User: Which surface does this nanobody cover on its target, a three-helix bundle dimerization domain-containing protein from an unclassified Amycolatopsis?

Target: MTQQIGMDELTAREEDFGFDALVARLVEEYGEGRRRDIERVVTAERERLSGAEVRSFLPVLAERAARDHLEMTSA

Starting nanobody: QVQLQESGGGLVQAGGSLRVSCAASGRTSSIEDVAWFRQAPGKEREFLAAMLGDRYILYGDSVRGRFTISRDYAKNSVDLQLDGLRPEDTAVYYCAASTERVYGLSESDFSYWGQGTQVTVSS

Co-folded model of the target and the binder:
Amino acid sequence: MTQQIGMDELTAREEDFGFDALVARLVEEYGEGRRRDIERVVTAERERLSGAEVRSFLPVLAERAARDHLEMTSA
Amino acid sequence: QVQLQESGGGLVQAGGSLRVSCAASGRTSSIEDVAWFRQAPGKEREFLAAMLGDRYILYGDSVRGRFTISRDYAKNSVDLQLDGLRPEDTAVYYCAASTERVYGLSESDFSYWGQGTQVTVSS
């Protein structure tokens, strides 16, 4: 199966990779038991940031928001 | 409250360097996030670099590799080293701060602003 890759699609794949890496790091840090919550909050942050014009910062901004959420719900 | 004052701007030839500084005063322990922006005539303010808490350093795509943000704890300042300057870097450079954690890097995310320092790069 041949996949066509344009510049927009290539950028989207880089962004997907960055968010996948974020989830992996958070699961390693907070534990496998938090995986579902981590995936849910990271997905919500991707949606919140979907309209941003500058895309390279989105995983970092999402990480900050996700960590704050996870810390609030850990008690 | 927090007050910010930029310094270090000036006139420099293309290829040159400048260091701009953002000095903070007032309740500086309440500052959570600091950023540098710039604004050329007739353009929107452009994000350049940020220190978000003590964990994240971010750079805008147009300045990555040429500008370096750093903190000088002795002067209680956040500096931006501007290397490889080009005429298109000519702008007023603004320091901005927030006392709350920001989750975006637009000018509306920061509540405190300096007056700006002019950087002019000649060809």
């Amino acid at each position: 199966m041949t996949q066509q890759i344009g510049m927009d699609e290539l950028t989207a794949r880089e962004e997907d990779f960055g968010f996948d890496a974020l989830v992996a790091r958070l699961v390693e840090e907070y534990g496998e038991g938090r995986r579902r919550d981590i995936e849910r909050v990271v997905t919500a942050e991707r949606e919140r940031l979907s309209g941003a014009e500058v895309r390279s910062f989105l995983p970092v901004l999402a990480e900050r928001a996700a960590r704050d959420h996870l810390e609030m719900t850990s008690a | 409250q927090v007050q910010l004052q930029e310094s270090g701007g000036g006139l420099v030839q293309a290829g040159g360097s400048l260091r701009v500084s953002c000095a903070a005063s007032g309740r500086t322990s309440s500052i959570e996030d600091v950023a540098w922006f710039r604004q050329a005539p007739g353009k929107e303010r452009e994000f350049l670099a940020a220190m978000l808490g003590d964990r994240y350093i971010l750079y805008g795509d147009s300045v990555r590799g040429r500008f370096t943000i750093s903190r000088d704890y002795a002067k209680n300042s956040v500096d931006l080293q501007l290397d490889g300057l080009r005429p298109e870097d000519t702008a007023v450079y603004y320091c901005a701060a927030s006392t709350e954690r920001v989750y975006g890097l637009s000018e509306s995310d920061f509540s405190y602003w300096g007056q700006g320092t002019q950087v002019t790069v000649s060809s």

Model: It covers a helical face running from the target's hydrophobic Phe57, Val60 and Leu61 to its charged Glu63, Arg64, Arg67 and Asp68. Both chains are numbered sequentially, without an antibody scheme. All structures and binding effects here are computed, not measured in a laboratory.

User: What do p.Tyr56Leu, p.Leu58Tyr and p.Tyr103Asn do to the nanobody together?

Model: In CDR2, Tyr56 lies against target Val60, Glu63 and Arg64, hydrogen-bonding to Glu63, while Leu58 touches target Phe57 and Val60. In CDR3, Tyr103 meets target Arg64, Ala65 and Asp68, hydrogen-bonding to Asp68.

The variant is predicted to bind far more tightly and becomes the working design. The pose shifts: Leu56 retains target Glu63 and Arg64, Tyr58 covers target Ser56, Phe57 and Val60 and hydrogen-bonds to Ser56, and Asn103 touches target Leu49 and hydrogen-bonds to Arg48. Binder Leu52 gains target Phe57, while framework Phe47 and Asp61 lose their contacts. The loops may fit better, but no single substitution can take the credit.

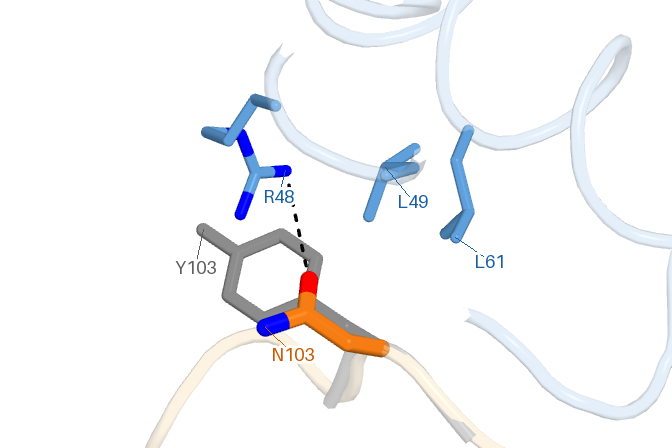
Binder p.Tyr103Asn near target Arg48, Leu49 and Leu61, with the old binder laid onto the new pose (old side chain gray, new orange, target blue). Each close-up shows one of several predicted models, with close polar atoms joined by dashes; only those that persist from model to model count as bonds in the text.

User: What about p.Arg101Lys in CDR3?

Model: Arg101 forms a salt bridge with target Asp68 and rests against the similarly charged target Arg64. The substitution is predicted to be neutral and is not kept. Lysine preserves the bridge and packing; easing the close approach of like charges brings no evident gain.

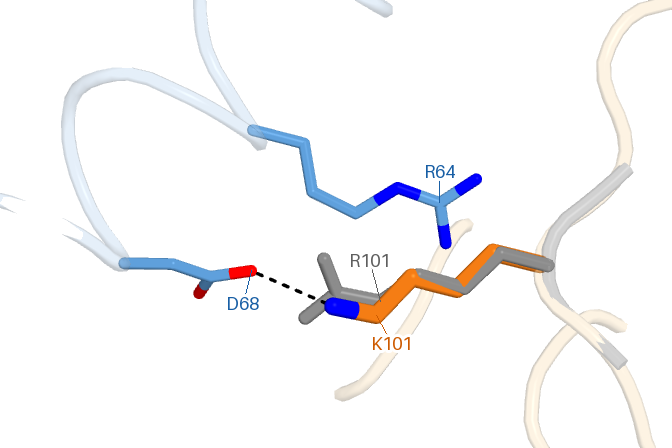
Binder p.Arg101Lys beside target Arg64 and Asp68.

User: And p.Val102Ile next door?

Model: Val102 touches target Phe57, and its backbone hydrogen-bonds to target Arg64. The variant outperforms in silico and becomes the working design. Ile102 loses that bond but stays against Phe57, where its extra carbon probably improves hydrophobic packing.

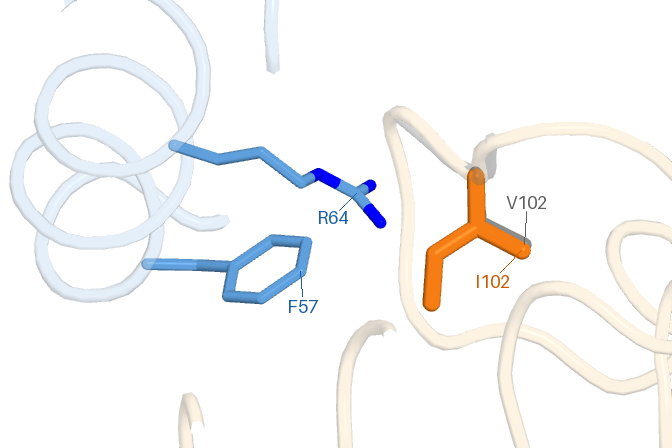
Binder p.Val102Ile beside target Phe57 and Arg64.

User: How do p.Leu56Val, p.Arg101Lys and p.Leu105Phe fare together?

Model: Leu56 contacts target Glu63 and Arg64, Arg101 pairs with target Asp68, and Leu105 touches target Val54 and Phe57. This variant is predicted to bind far more weakly. Val56 and Lys101 keep those partners, but Phe105 loses Val54. Binder Tyr58 also leaves target Ser56, and binder Leu52 leaves Phe57. New polar contacts, including a salt bridge from binder Arg55 to target Glu71, apparently cannot compensate. Lysine alone was neutral, so suspicion falls on the other two.

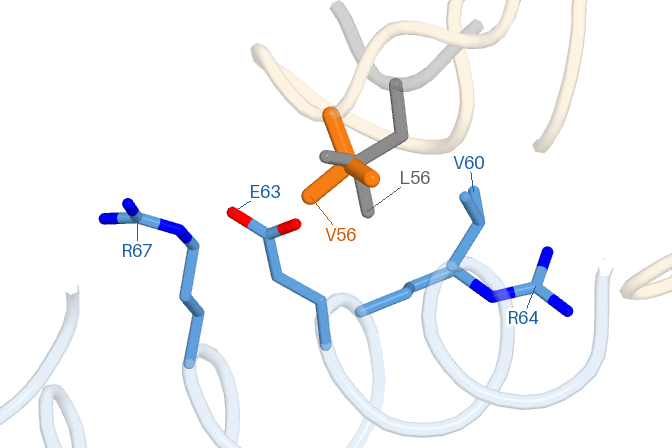
Binder p.Leu56Val near target Val60, Glu63, Arg64 and Arg67.

User: What does p.Arg101Lys do alone, now that Ile102 is present?

Model: Arg101 still sits by target Arg64 and Asp68. The predicted effect is neutral. Lysine keeps the salt bridge, and binder Ile102 gains a backbone hydrogen bond to Arg64, which seems to matter little.

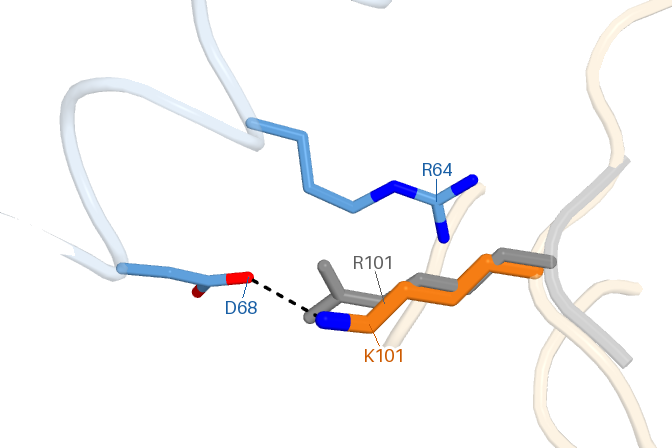
Binder p.Arg101Lys with target Arg64 and Asp68.

User: What happens with p.Tyr58Ser?

Model: Tyr58 covers target Ser56, Phe57 and Val60 and hydrogen-bonds to Ser56. The variant underperforms heavily in silico. Binder Ser58 touches only Phe57, so a hydroxyl on a short side chain apparently cannot replace the broad ring.

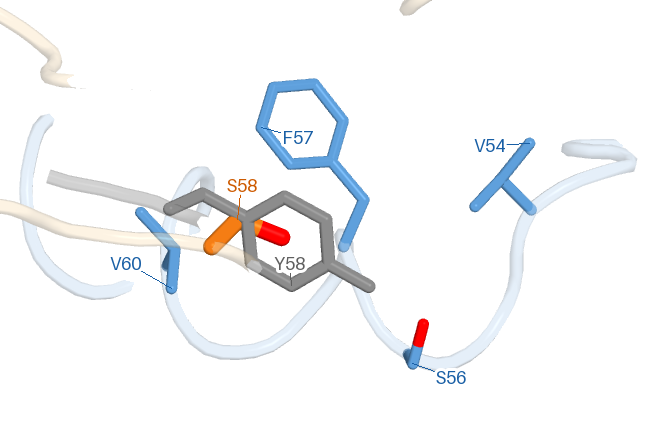
Binder p.Tyr58Ser near target Val54, Ser56, Phe57 and Val60.

User: And p.Leu56Pro?

Model: Leu56 rests on target Glu63 and Arg64. Proline is predicted to be strongly deleterious, and the complex cannot be modelled reliably. It restricts the backbone and removes an amide hydrogen, which might distort CDR2.

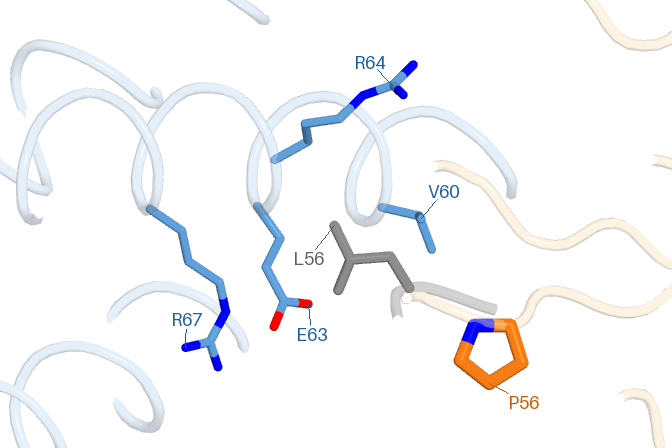
Binder p.Leu56Pro, laid onto the earlier pose, near target Val60, Glu63, Arg64 and Arg67.

User: What about p.Tyr58Leu, restoring the starting residue?

Model: That replaces the ring lying across target Ser56, Phe57 and Val60. Predicted binding is far weaker, with no dependable placement. Leucine served in the starting pose, but the shifted one seems to rely on the ring.

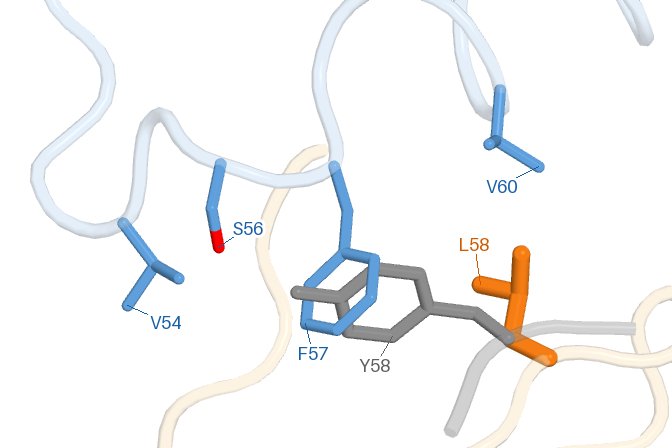
Binder p.Tyr58Leu near target Val54, Ser56, Phe57 and Val60.

User: How about p.Asp33Tyr, p.Arg55Gln and p.Gly104Trp?

Model: Asp33 in CDR1 forms a salt bridge with target Arg64, Arg55 lies near the positive target Arg67, and Gly104 grazes target Phe57. Together they are predicted to be strongly deleterious, leaving the docking uncertain. Losing the bridge or crowding in a tryptophan could be responsible, but the effects cannot be separated.

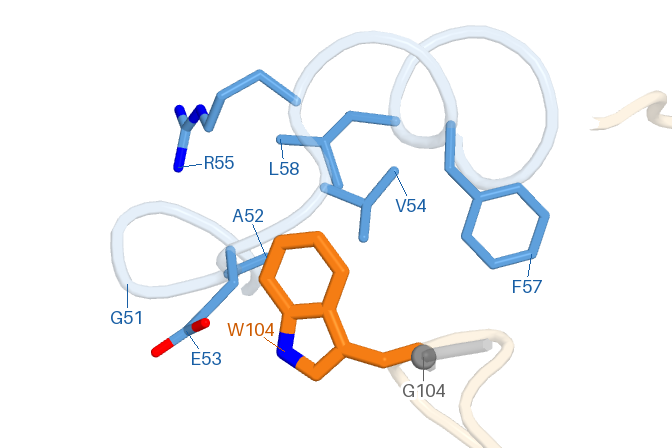
Binder p.Gly104Trp, laid onto the earlier pose, near target Ala52, Val54 and Phe57.

User: What does p.Leu52Val do?

Model: Leu52, in CDR2, contacts target Phe57, Val60 and Arg64. The variant is predicted to bind more tightly and becomes the working design. Val52 keeps those partners, and binder Tyr58 now also reaches target Val54. The shorter side chain may let the loop settle closer.

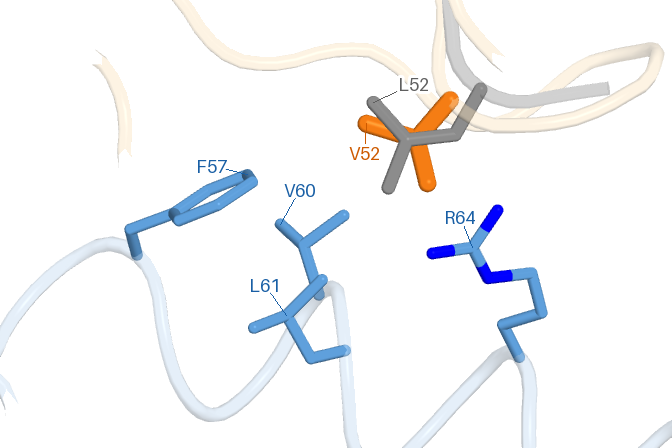
Binder p.Leu52Val near target Phe57, Val60, Leu61 and Arg64.

User: And p.Arg101Lys on this background?

Model: Arg101 again touches target Arg64 and pairs with Asp68. The variant performs about equally in silico, so arginine stays. Lysine maintains both contacts, suggesting that either positive side chain serves.

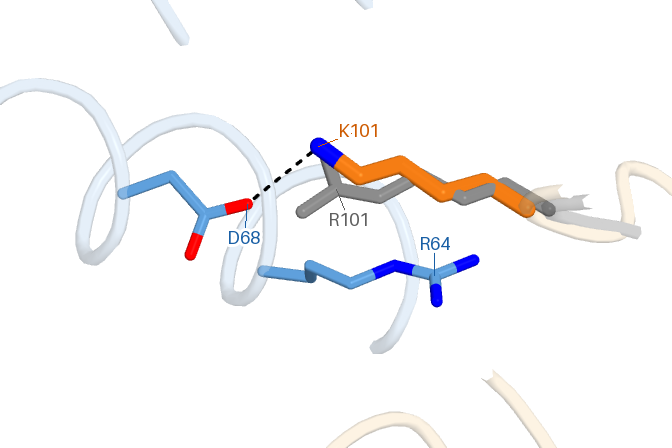
Binder p.Arg101Lys next to target Arg64 and Asp68.

User: What comes of p.Tyr58Ile, p.Ile102Leu and p.Leu105Ile?

Model: All three current residues touch target Phe57, and Tyr58 also spans target Val54, Ser56 and Val60. The variant is predicted to bind far more weakly and has no trustworthy pose. Losing the ring is a plausible cause, given the earlier results, though the CDR3 changes may contribute.

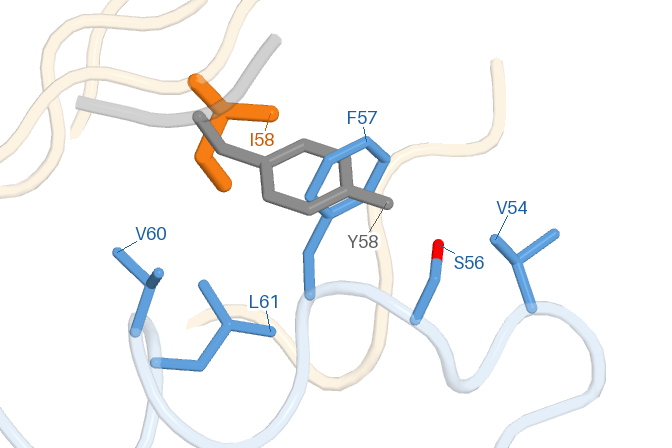
Binder p.Tyr58Ile near target Val54, Ser56, Phe57, Val60 and Leu61.

User: What about p.Ile102Thr?

Model: Ile102 leans on target Phe57. Threonine is predicted to be strongly deleterious. It makes the backbone hydrogen bond to target Arg64 but loses Phe57. Valine has a similar shape and held that contact, so polarity is the likely problem.

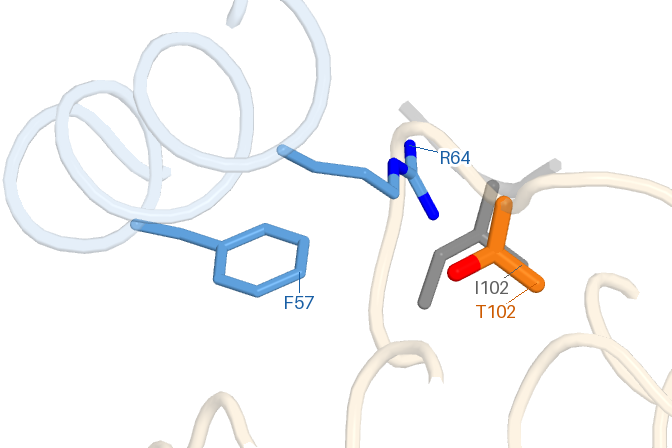
Binder p.Ile102Thr near target Phe57 and Arg64.

User: And p.Leu56Phe?

Model: Leu56 lies along target Glu63 and Arg64. The variant underperforms in silico. Phe56 keeps both and adds target Arg67, so the contacts do not explain the decline; the ring may simply fit less comfortably.

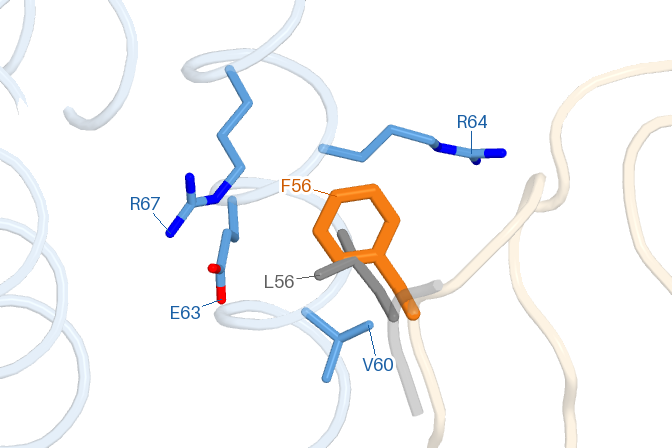
Binder p.Leu56Phe near target Val60, Glu63, Arg64 and Arg67.

User: How do p.Val52Ile, p.Arg101Gln and p.Asn103Tyr fare?

Model: Val52 touches target Phe57, Val60 and Arg64, Arg101 pairs with target Asp68, and Asn103 hydrogen-bonds to target Arg48 beside Leu49. The combination is predicted to bind more weakly. Ile52 keeps its partners, Gln101 reduces the salt bridge to a hydrogen bond, and Tyr103 rests on target Arg48 and Leu61 without hydrogen bonding. The diminished polar contacts may be responsible, though none is isolated.

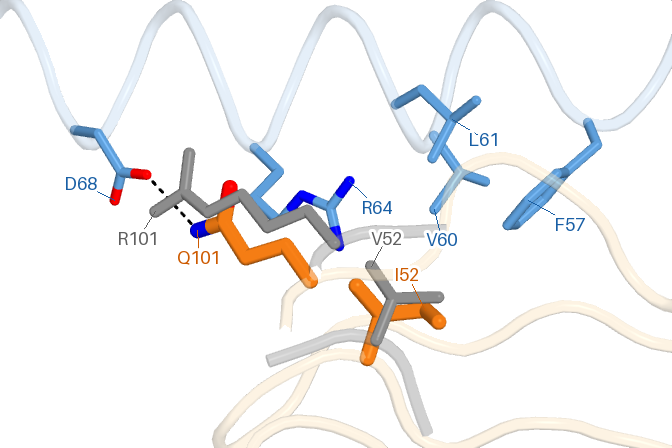
Binder p.Val52Ile and p.Arg101Gln near target Phe57, Val60, Leu61, Arg64 and Asp68.

User: What does p.Tyr58Phe do?

Model: Tyr58 spans target Val54, Ser56, Phe57 and Val60, hydrogen-bonding to Ser56. The substitution is predicted to be neutral, and tyrosine stays. Phe58 covers the same residues without that bond, which suggests that the ring matters and the hydroxyl is dispensable.

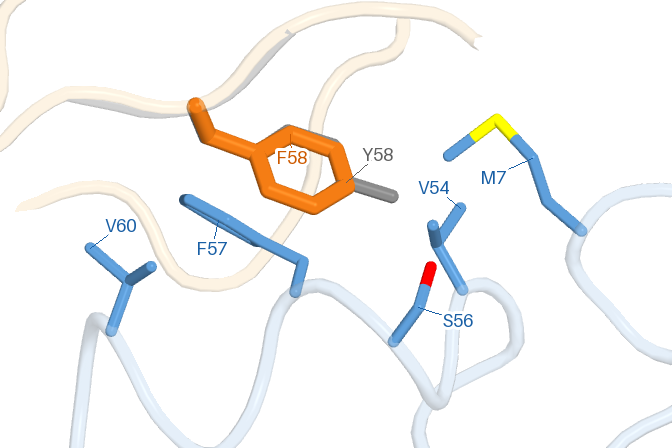
Binder p.Tyr58Phe near target Val54, Ser56, Phe57 and Val60, with the old binder laid onto the new pose.

User: And p.Arg101Leu?

Model: Arg101 rests on target Arg64 and bridges to Asp68. The variant underperforms severely in silico, with no reliable arrangement of the complex. Unlike lysine, leucine cannot pair with Asp68, which probably explains the difference.

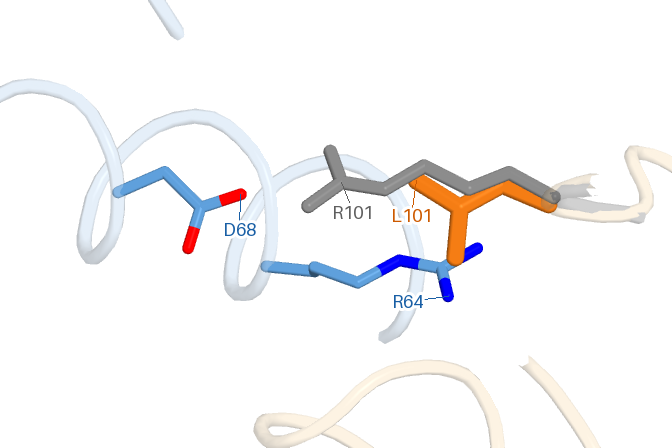
Binder p.Arg101Leu, laid onto the earlier pose, near target Arg64 and Asp68.

User: What about p.Tyr58Gln, p.Arg101Gln and p.Ile102Gln?

Model: Tyr58 and Ile102 both contact target Phe57, while Arg101 pairs with target Asp68. This variant is predicted to bind far more weakly, and its placement is uncertain. Removing a ring, a charge and a hydrophobic side chain at once probably undermines both parts of the site.

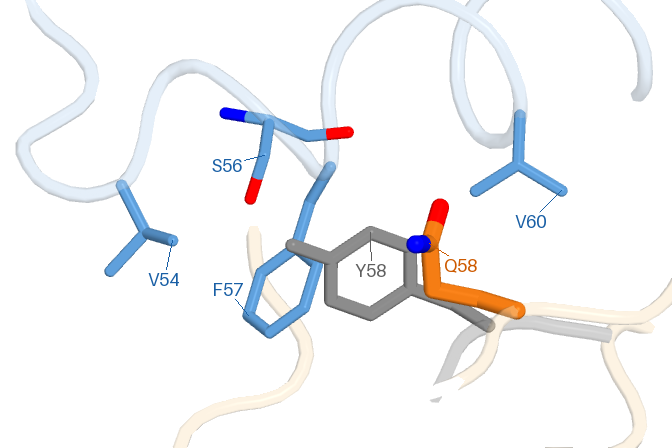
Binder p.Tyr58Gln near target Val54, Ser56, Phe57 and Val60.

User: Which design comes out best, and what does this target want?

Model: The best carries p.Leu52Val, p.Tyr56Leu, p.Leu58Tyr, p.Val102Ile and p.Tyr103Asn. It is predicted to bind far more tightly than the start, with a confidently modelled interface.

Final nanobody: QVQLQESGGGLVQAGGSLRVSCAASGRTSSIEDVAWFRQAPGKEREFLAAMVGDRLIYYGDSVRGRFTISRDYAKNSVDLQLDGLRPEDTAVYYCAASTERINGLSESDFSYWGQGTQVTVSS

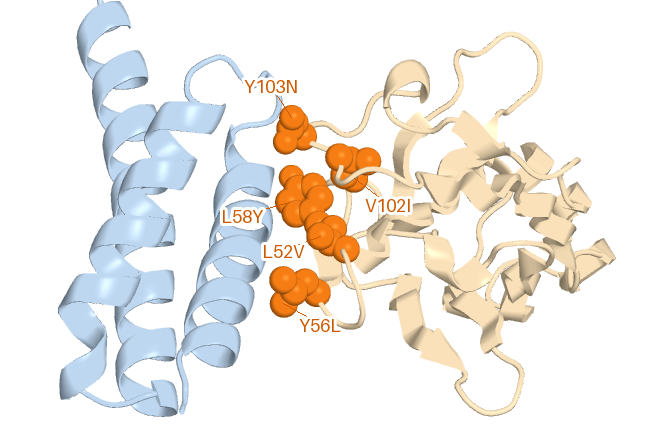
The final complex, target pale blue and binder pale orange, with side chains that differ from the start as orange spheres.

The predictions favor a hydrophobic cluster around target Phe57: an aromatic ring at binder position 58, compact valine at 52 and isoleucine at 102, with Leu105 alongside. On the charged side, they favor arginine or lysine at binder 101 facing target Asp68, and leucine at 56 against target Glu63 and Arg64. Binder Asp33 pairs with target Arg64 and binder Asn103 with target Arg48, though neither is tested alone.

They disfavor nonaromatic residues at binder 58, polar ones at 102, loss of the charge at 101, and proline or phenylalanine at 56. Added hydrogen bonds do not appear to make up for lost packing around target Phe57.